# An antibody Fv against a DUF2845 protein

Let's start with a tryptophan. It sits on a strand of our target, a DUF2845 domain-containing protein from Xanthomonadales, and it is the only aromatic residue in the site we will explore. Every structure and binding effect you meet here comes from a prediction model, not from the bench.

Here is the target: MWILLLAAGSVQAQSALVGKKLISRGDSIERVREAGGKPDRLDRIEGDAGSPPMEIWTYQGKERTTTLWVINDRVVQVKDQASGKP

And here is the starting Fv: VH: QVHLVQSGAEVKEPGSSVTVSCKASGGNFRNATISWVRQAPGQGLEWMGGIIIIVDYTTSAQRFQGRVTFTADESTTTVYMDLSSLRSDDTAVYYCARPLLKYDSSSGYILDRESFSWGQGTLVTVSS VL: EIVMTQSPATLSLSSGERATLSCRASRSISNKLAWYQQKPGQAPRLLIYDASKRATGFSARFAGSGSGTEFTLTISSLQSEDSAIYYCQQYYNSPLVTFGQGTKVEIK

This is the structural model for those sequences.
């Protein structure tokens, strides 16, 4: 029952603007750099047991802040938030 | 201050499935990273896989691919491990483990290796 | 898959002696090596990470060293509460991790 509601790999894809292009889960970091250049902030998180190395790329626009989680040079999660909120 | 409490022991028939739950309390569940490790009687530790909840990223060891699924339920702050097609050599104690991603106002989210937390273990016995 | 091999399988020593546990990786894992301590009936505890960094709550008697393929855990003056099984674990090939088979340390 829960499996049908929470199956792994069934997460809906999300997109957010980086520059003038939409960036989606699965996009390469090359596409991200083409879209928005150097991020305003780049955080690196070391890998560990059950956790691959990750990067968090932050693009701060005037109205929207886009945060991308990157694993193995691919976007795995996108968060889009009004600027001025954490 | 994350505490992990697992579901109780189970006895299962070969060919069936089992779900082991791991309820997290204390801290921010969405920031949690949870690994699953099992230990057959008298044997060593075997990593099965895990989930990084905030990015909904799961992995599993190759020997369990196709048989194991990890899920999370934010409303109950619970992570689940589902293991199917059980056989007698799946008899083991199953542990959930790992601290939450720690929020730091200057650095954002970082892993907190110093605060490893393990559940108490769940014995799953697959009858022969 | 990166295979982790521990030796010896069992280490029986008197209280106060120096215990030396070895862990070998089938290929270089840099310093991405952890040690865990597990006492009977308990979940494992993280003891050492990044080959040489000691986790909170463990005495300075515990020291990790090594890099590449050869790693060592040393307990400088063995005490009765150190009787346990010790596992090494690589996380160089994250998210895939593997454990060694364990070394049992016991007091004579």
């Amino acid at each position: 029952m829960w499996i049908l509601l929470l199956a792994a790999g069934s997460v809906q894809a999300q997109s957010a603007l980086v520059g003038k292009k939409l960036i989606s889960r699965g996009d390469s970091i090359e596409r991200v750099r083409e879209a928005g250049g150097k991020p305003d902030r780049l955080d690196r998180i070391e890998g560990d047991a059950g956790s691959p190395p990750m990067e968090i790329w932050t693009y701060q626009g005037k109205e929207r802040t886009t945060t991308l989680w990157v694993i193995n040079d691919r976007v795995v999660q996108v968060k889009d938030q009004a600027s001025g909120k954490p | 201050q994350v505490h992990l409490v697992q579901s109780g022991a189970e006895v299962k028939e070969p060919g069936s499935s089992v779900t082991v739950s791991c309820k997290a309390s204390g801290g921010n569940f969405r920031n949690a990273t949870i690994s699953w490790v099992r230990q057959a009687p008298g044997q060593g530790l075997e990593w099965m896989g895990g989930i990084i909840i905030i990015v909904d990223y799961t992995t599993s060891a190759q020997r369990f691919q196709g048989r194991v699924t990890f899920t999370a339920d934010e409303s109950t702050t619970t992570v689940y491990m589902d293991l199917s097609s059980l056989r007698s050599d799946d008899t083991a104690v199953y542990y959930c483990a790992r601290p939450l991603l720690k929020y730091d106002s200057s650095s954002g989210y970082i892993l907190d290796r110093e605060s490893f937390s393990w559940g108490q273990g769940t014995l799953v016995t697959v009858s022969s | 898959e990166i295979v982790m091999t521990q030796s010896p399988a069992t280490l029986s020593l008197s209280s106060g002696e120096r215990a030396t546990l070895s862990c070998r990786a089938s290929r270089s894992i840099s310093n991405k090596l952890a040690w865990y301590q597990q006492k009977p009936g308990q979940a494992p505890r993280l003891l050492i990470y990044d080959a040489s960094k000691r986790a909170t709550g463990f005495s300075a008697r515990f020291a990790g060293s090594g890099s590449g393929t050869e790693f060592t855990l040393t307990i400088s003056s063995l005490q009765s509460e150190d009787s346990a099984i010790y596992y090494c674990q690589q996380y160089y090939n994250s998210p895939l991790v593997t454990f060694g088979q364990g070394t049992k340390v016991e007091i004579k």

Our tryptophan is W69. The site also takes in I45, I56, I71 and V76 on the strands, and a loop running from the acidic E46 to P53. Target residues carry no prefix, while H: and L: mark the antibody's heavy and light chains, each numbered sequentially. We build each mutant on the best design so far, which I call the template.

## H:T33V

H:T33, in CDR-H1, just grazes G50 and S51. The binder with H:T33V is predicted to outbind the template, and takes its place.

Valine brushes the same residues and also A49. Elsewhere, H:Y109 settles against W69 while H:I52 lets go of P52. Trading a hydroxyl for a methyl may suit this small-residue stretch of loop, though the benefit could also be indirect.

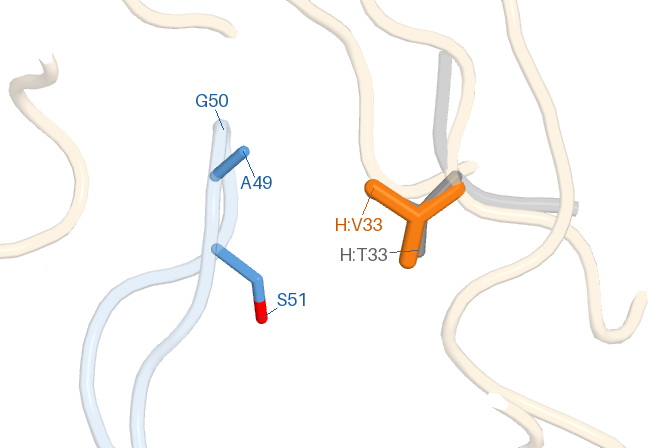
H:T33V beside A49, G50 and S51, with the old side chain gray, the new one orange and target residues blue. In every panel, a dashed line is a polar contact in that particular model; the text goes by what most predictions agree on, which may be fewer bonds.

## H:N28S

H:N28, also in CDR-H1, makes no lasting contact with the target. The H:N28S variant is expected to leave this binder less able to bind, so we keep asparagine.

The model cannot place the mutant with confidence, and the contacts offer no explanation.

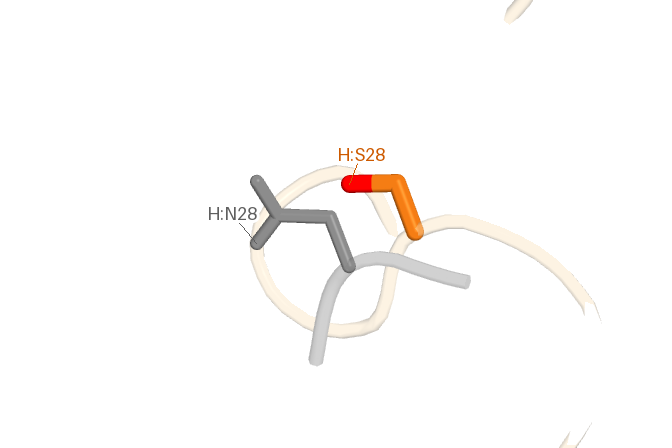
H:N28S, with no target residue near enough to draw.

## H:N28S + L:N93E

Now the same substitution is paired with one at L:N93 in CDR-L3, which also lacks a steady contact. Following H:N28S + L:N93E, the target is predicted to be bound worse than by the template.

No reliable pose emerges. Since H:N28S is unfavorable alone, we cannot assign the glutamate a share of the loss.

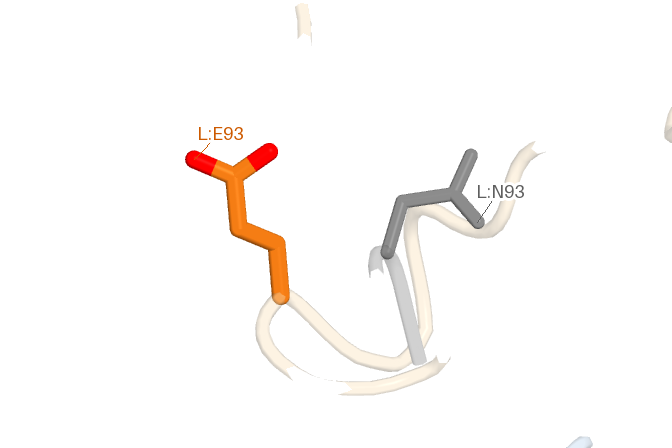
L:N93E, with no target residue within drawing range.

## L:L96P

L:L96 lies in CDR-L3 with no consistent target contact. What L:L96P does, basically, is reduce predicted binding, so leucine stays.

The placement becomes uncertain. Its neighbors L:P95 and L:V97 both meet the target loop in the starting design, and a second consecutive proline might bend the backbone that positions them.

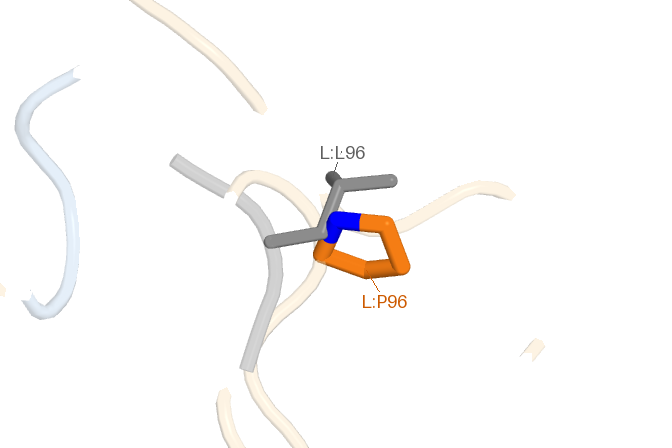
L:L96P laid onto the template's pose, with no target residue close enough to show.

## H:I54T

H:I54, in CDR-H2, rests against W69 and hydrogen-bonds to Q77 through its backbone. The binder with H:I54T is predicted to underperform the template by a wide margin.

We get no trustworthy pose. Threonine keeps isoleucine's branching but is shorter and more polar, so it probably covers the tryptophan ring poorly.

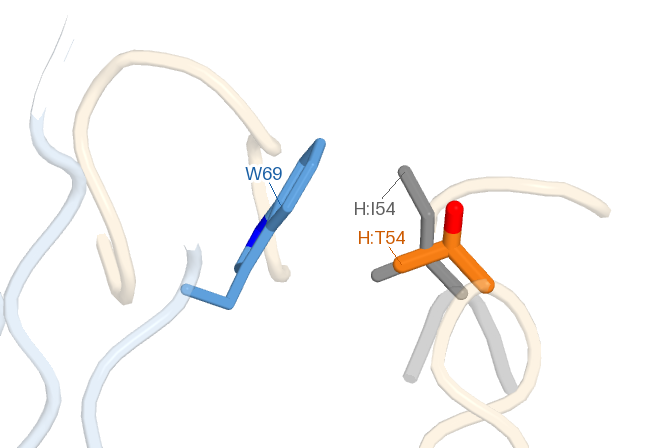
H:I54T laid onto the template's pose, beside W69.

## L:S94L

L:S94, in CDR-L3, nestles against G47 and D48. The L:S94L variant is expected to leave this binder far less able to bind the target.

The model finds no convincing arrangement. Serine lies close against the target loop, and leucine may simply need more room than there is.

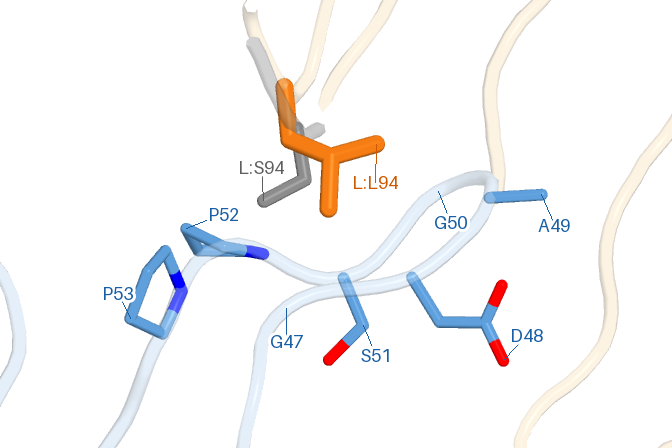
L:S94L laid onto the template's pose, beside the loop from G47 to P53.

## H:Y109W + H:F116Q

Both positions are in CDR-H3. H:Y109 leans on I56 and W69, while H:F116 has no regular contact. Following H:Y109W + H:F116Q, the target is predicted to be bound better, and this pair joins the template.

H:W109 keeps I56, leaves W69 and reaches D43 and I45, while H:Q116 stays off the target. H:R113 also presses against D48, and the framework residue H:W47 loses G50. A broader ring spanning the isoleucines is a plausible reason, but neither substitution is tested alone, so they share the credit.

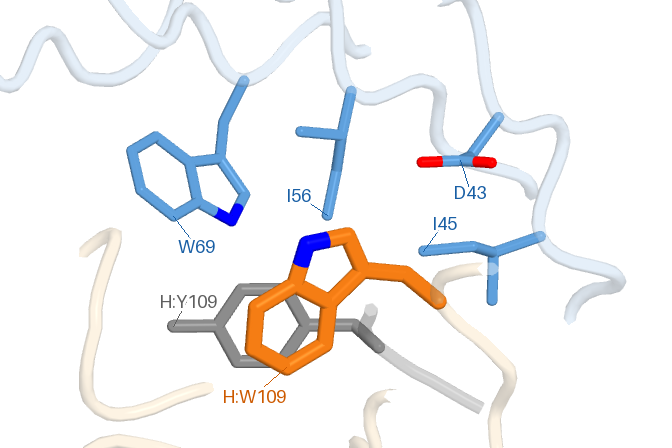
H:Y109W with D43, I45, I56 and W69.

## H:Y57E

H:Y57, in CDR-H2, lies against P52 and I71. What H:Y57E does, in the model, is sharply reduce binding, so we keep tyrosine.

The complex has no dependable pose. Proline and isoleucine give an aromatic ring a good nonpolar surface, whereas a carboxylate there would presumably shed water without finding a countercharge.

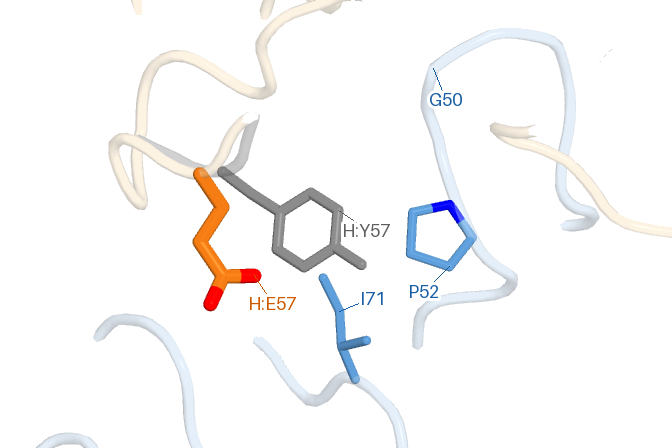
H:Y57E laid onto the template's pose, with G50, P52 and I71.

## L:S94N

We return to the serine against G47 and D48. The binder with L:S94N is predicted to fall far short of the template.

Its position on the target is unresolved. Asparagine is polar like serine, yet it fares badly just as leucine does, which suggests size matters more than polarity here.

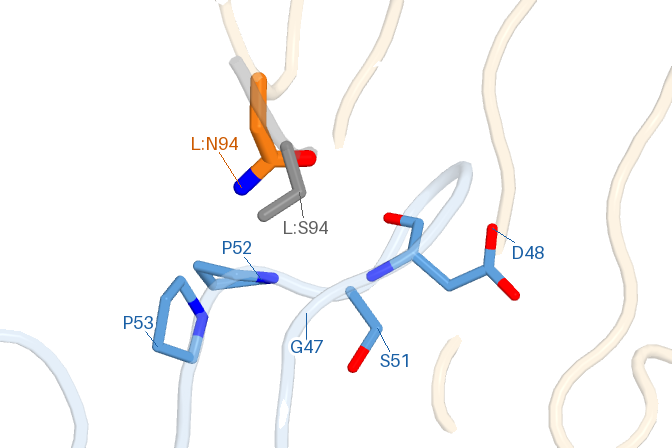
L:S94N laid onto the template's pose, with G47, D48, S51, P52 and P53.

## L:S94R

This time the serine beside G47 and D48 becomes a long, positively charged residue. The L:S94R variant is expected to leave this binder much less able to bind, so serine remains.

Here we do have a pose. L:R94 contacts E46, G47 and D48 and forms a salt bridge with E46. Meanwhile H:R113 loses its own bridge to E46 and its packing against D48. The new arginine seems to displace an existing partner, so its attractive salt bridge may add little. Bulk is what it shares with leucine and asparagine.

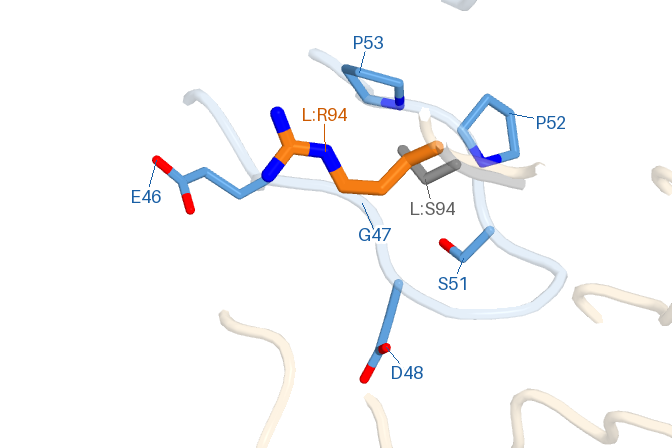
L:S94R with E46, G47, D48, S51, P52 and P53.

## H:I52V + H:R113V

H:I52, in CDR-H2, touches S51. H:R113, in CDR-H3, forms salt bridges with E46 and D48, lies against D48 and hydrogen-bonds to the G47 backbone. Following H:I52V + H:R113V, the target is predicted to be bound far worse than by the template.

The model cannot settle on a binding mode. Valine cannot supply arginine's charge or side-chain hydrogen bonds, making that substitution the likelier culprit, but we cannot separate it from the shortened isoleucine.

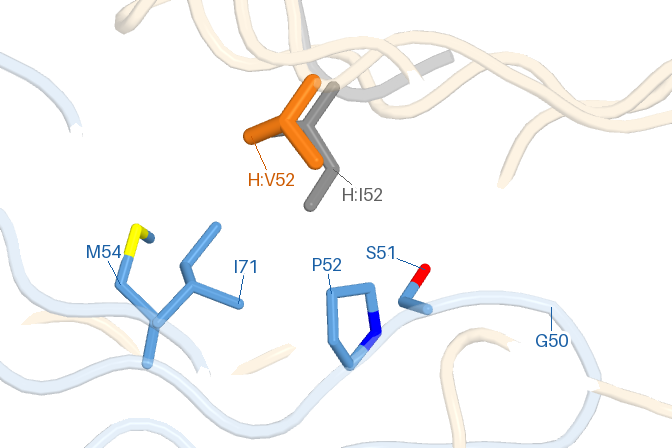
H:I52V with G50, S51, P52, M54 and I71.

## H:I54N

Back to the isoleucine that meets W69 and makes a backbone hydrogen bond to Q77. What H:I54N does, basically, is cut predicted binding steeply, and the template stands.

The pose is again uncertain. Asparagine could in principle make the same backbone bond, so the likelier problem is a polar amide against the ring.

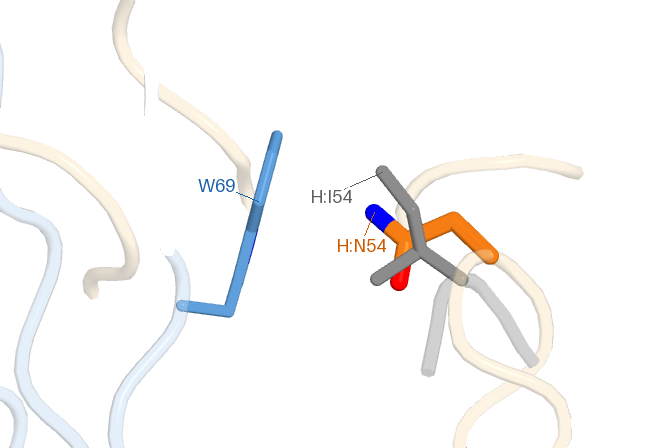
H:I54N laid onto the template's pose, next to W69.

## H:G108H

H:G108, in CDR-H3, only skims R41 and D43. The binder with H:G108H is predicted to roughly match the template, and we do not carry it forward.

Histidine does form a hydrogen bond to D43. That bond may merely replace one with water, so a new contact need not bring a net gain.

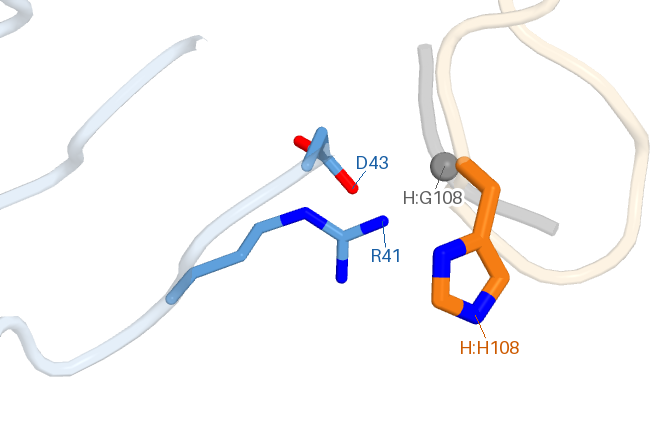
H:G108H with R41 and D43.

## H:I54K

Now lysine replaces the isoleucine beside W69 and Q77. The H:I54K variant is expected to leave this binder far less able to bind, so isoleucine stays.

No credible placement appears. Lysine can interact favorably with aromatic rings, but there is no sign of that here. Together with threonine and asparagine, it suggests that this position needs nonpolar packing.

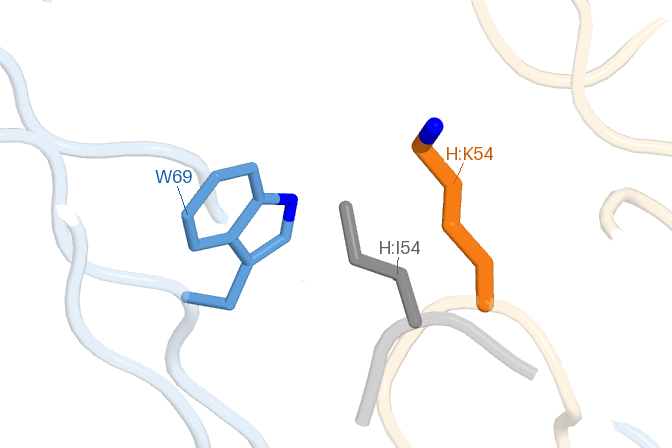
H:I54K next to W69.

## H:P99L

H:P99, at the base of CDR-H3, has no persistent target contact. Following H:P99L, the target is predicted to be bound better than by the template, so we adopt it.

Leucine reaches D48. Around it, H:V33 closes on G50, H:I52 on M54 and H:L101 on W69. H:R113 gives up its E46 salt bridge, its G47 hydrogen bond and its packing against D48, but keeps the D48 salt bridge. Removing proline may let CDR-H3 resettle, with wider packing outweighing the lost polar contacts.

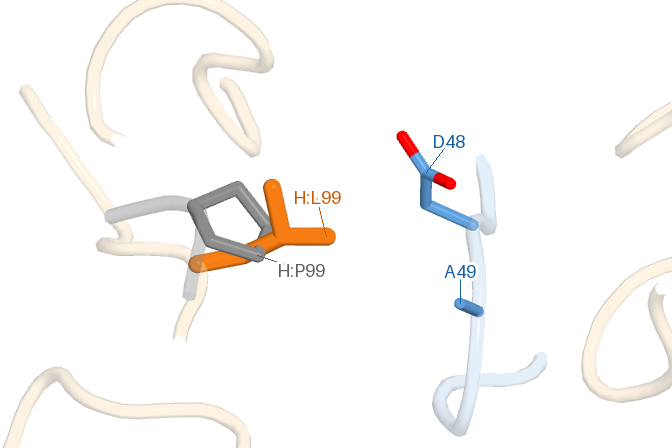
H:P99L with D48 and A49.

## What this target wants

The best design carries H:T33V + H:P99L + H:Y109W + H:F116Q. It is predicted to bind far better than the starting Fv, although its modelled interface is only moderately confident.

Here is its sequence: VH: QVHLVQSGAEVKEPGSSVTVSCKASGGNFRNAVISWVRQAPGQGLEWMGGIIIIVDYTTSAQRFQGRVTFTADESTTTVYMDLSSLRSDDTAVYYCARLLLKYDSSSGWILDRESQSWGQGTLVTVSS VL: EIVMTQSPATLSLSSGERATLSCRASRSISNKLAWYQQKPGQAPRLLIYDASKRATGFSARFAGSGSGTEFTLTISSLQSEDSAIYYCQQYYNSPLVTFGQGTKVEIK

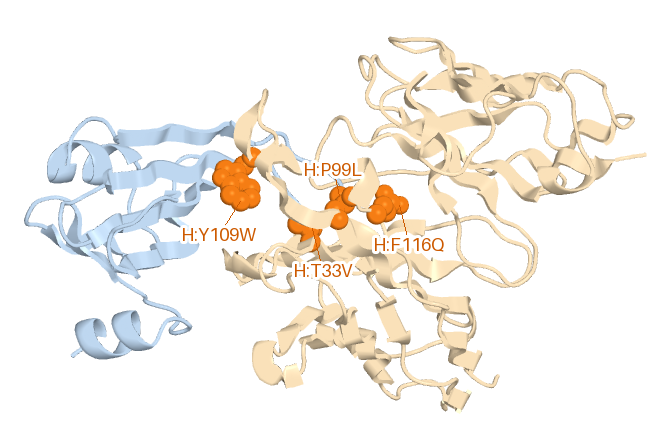
The whole final complex, with the target pale blue, the binder pale orange and side chains that differ from the start as orange spheres.

So what do the predictions favor? On the strands, they favor nonpolar cover. H:I54, H:V55 and H:L101 gather around W69, and H:Y57 spans P52 and I71. H:W109, which arrives together with H:Q116, covers I45 and I56, with H:L111 also on I45.

Along the loop, they favor a close fit: valine at H:33 against G50 and S51, leucine at H:99 against D48, a small serine at L:94, and L:P95 bonding backbone to backbone with G50. The loop's acids take positive partners, H:R113 for D48 and L:K32 for E46.

The predictions argue against polar or charged side chains at H:54, glutamate at H:57, larger residues at L:94, and shortening H:I52 and H:R113 together. They also disfavor H:N28S and L:L96P, even though neither original residue steadily touches the target. And they give no reason to prize an added hydrogen bond or salt bridge until you have seen what it displaces.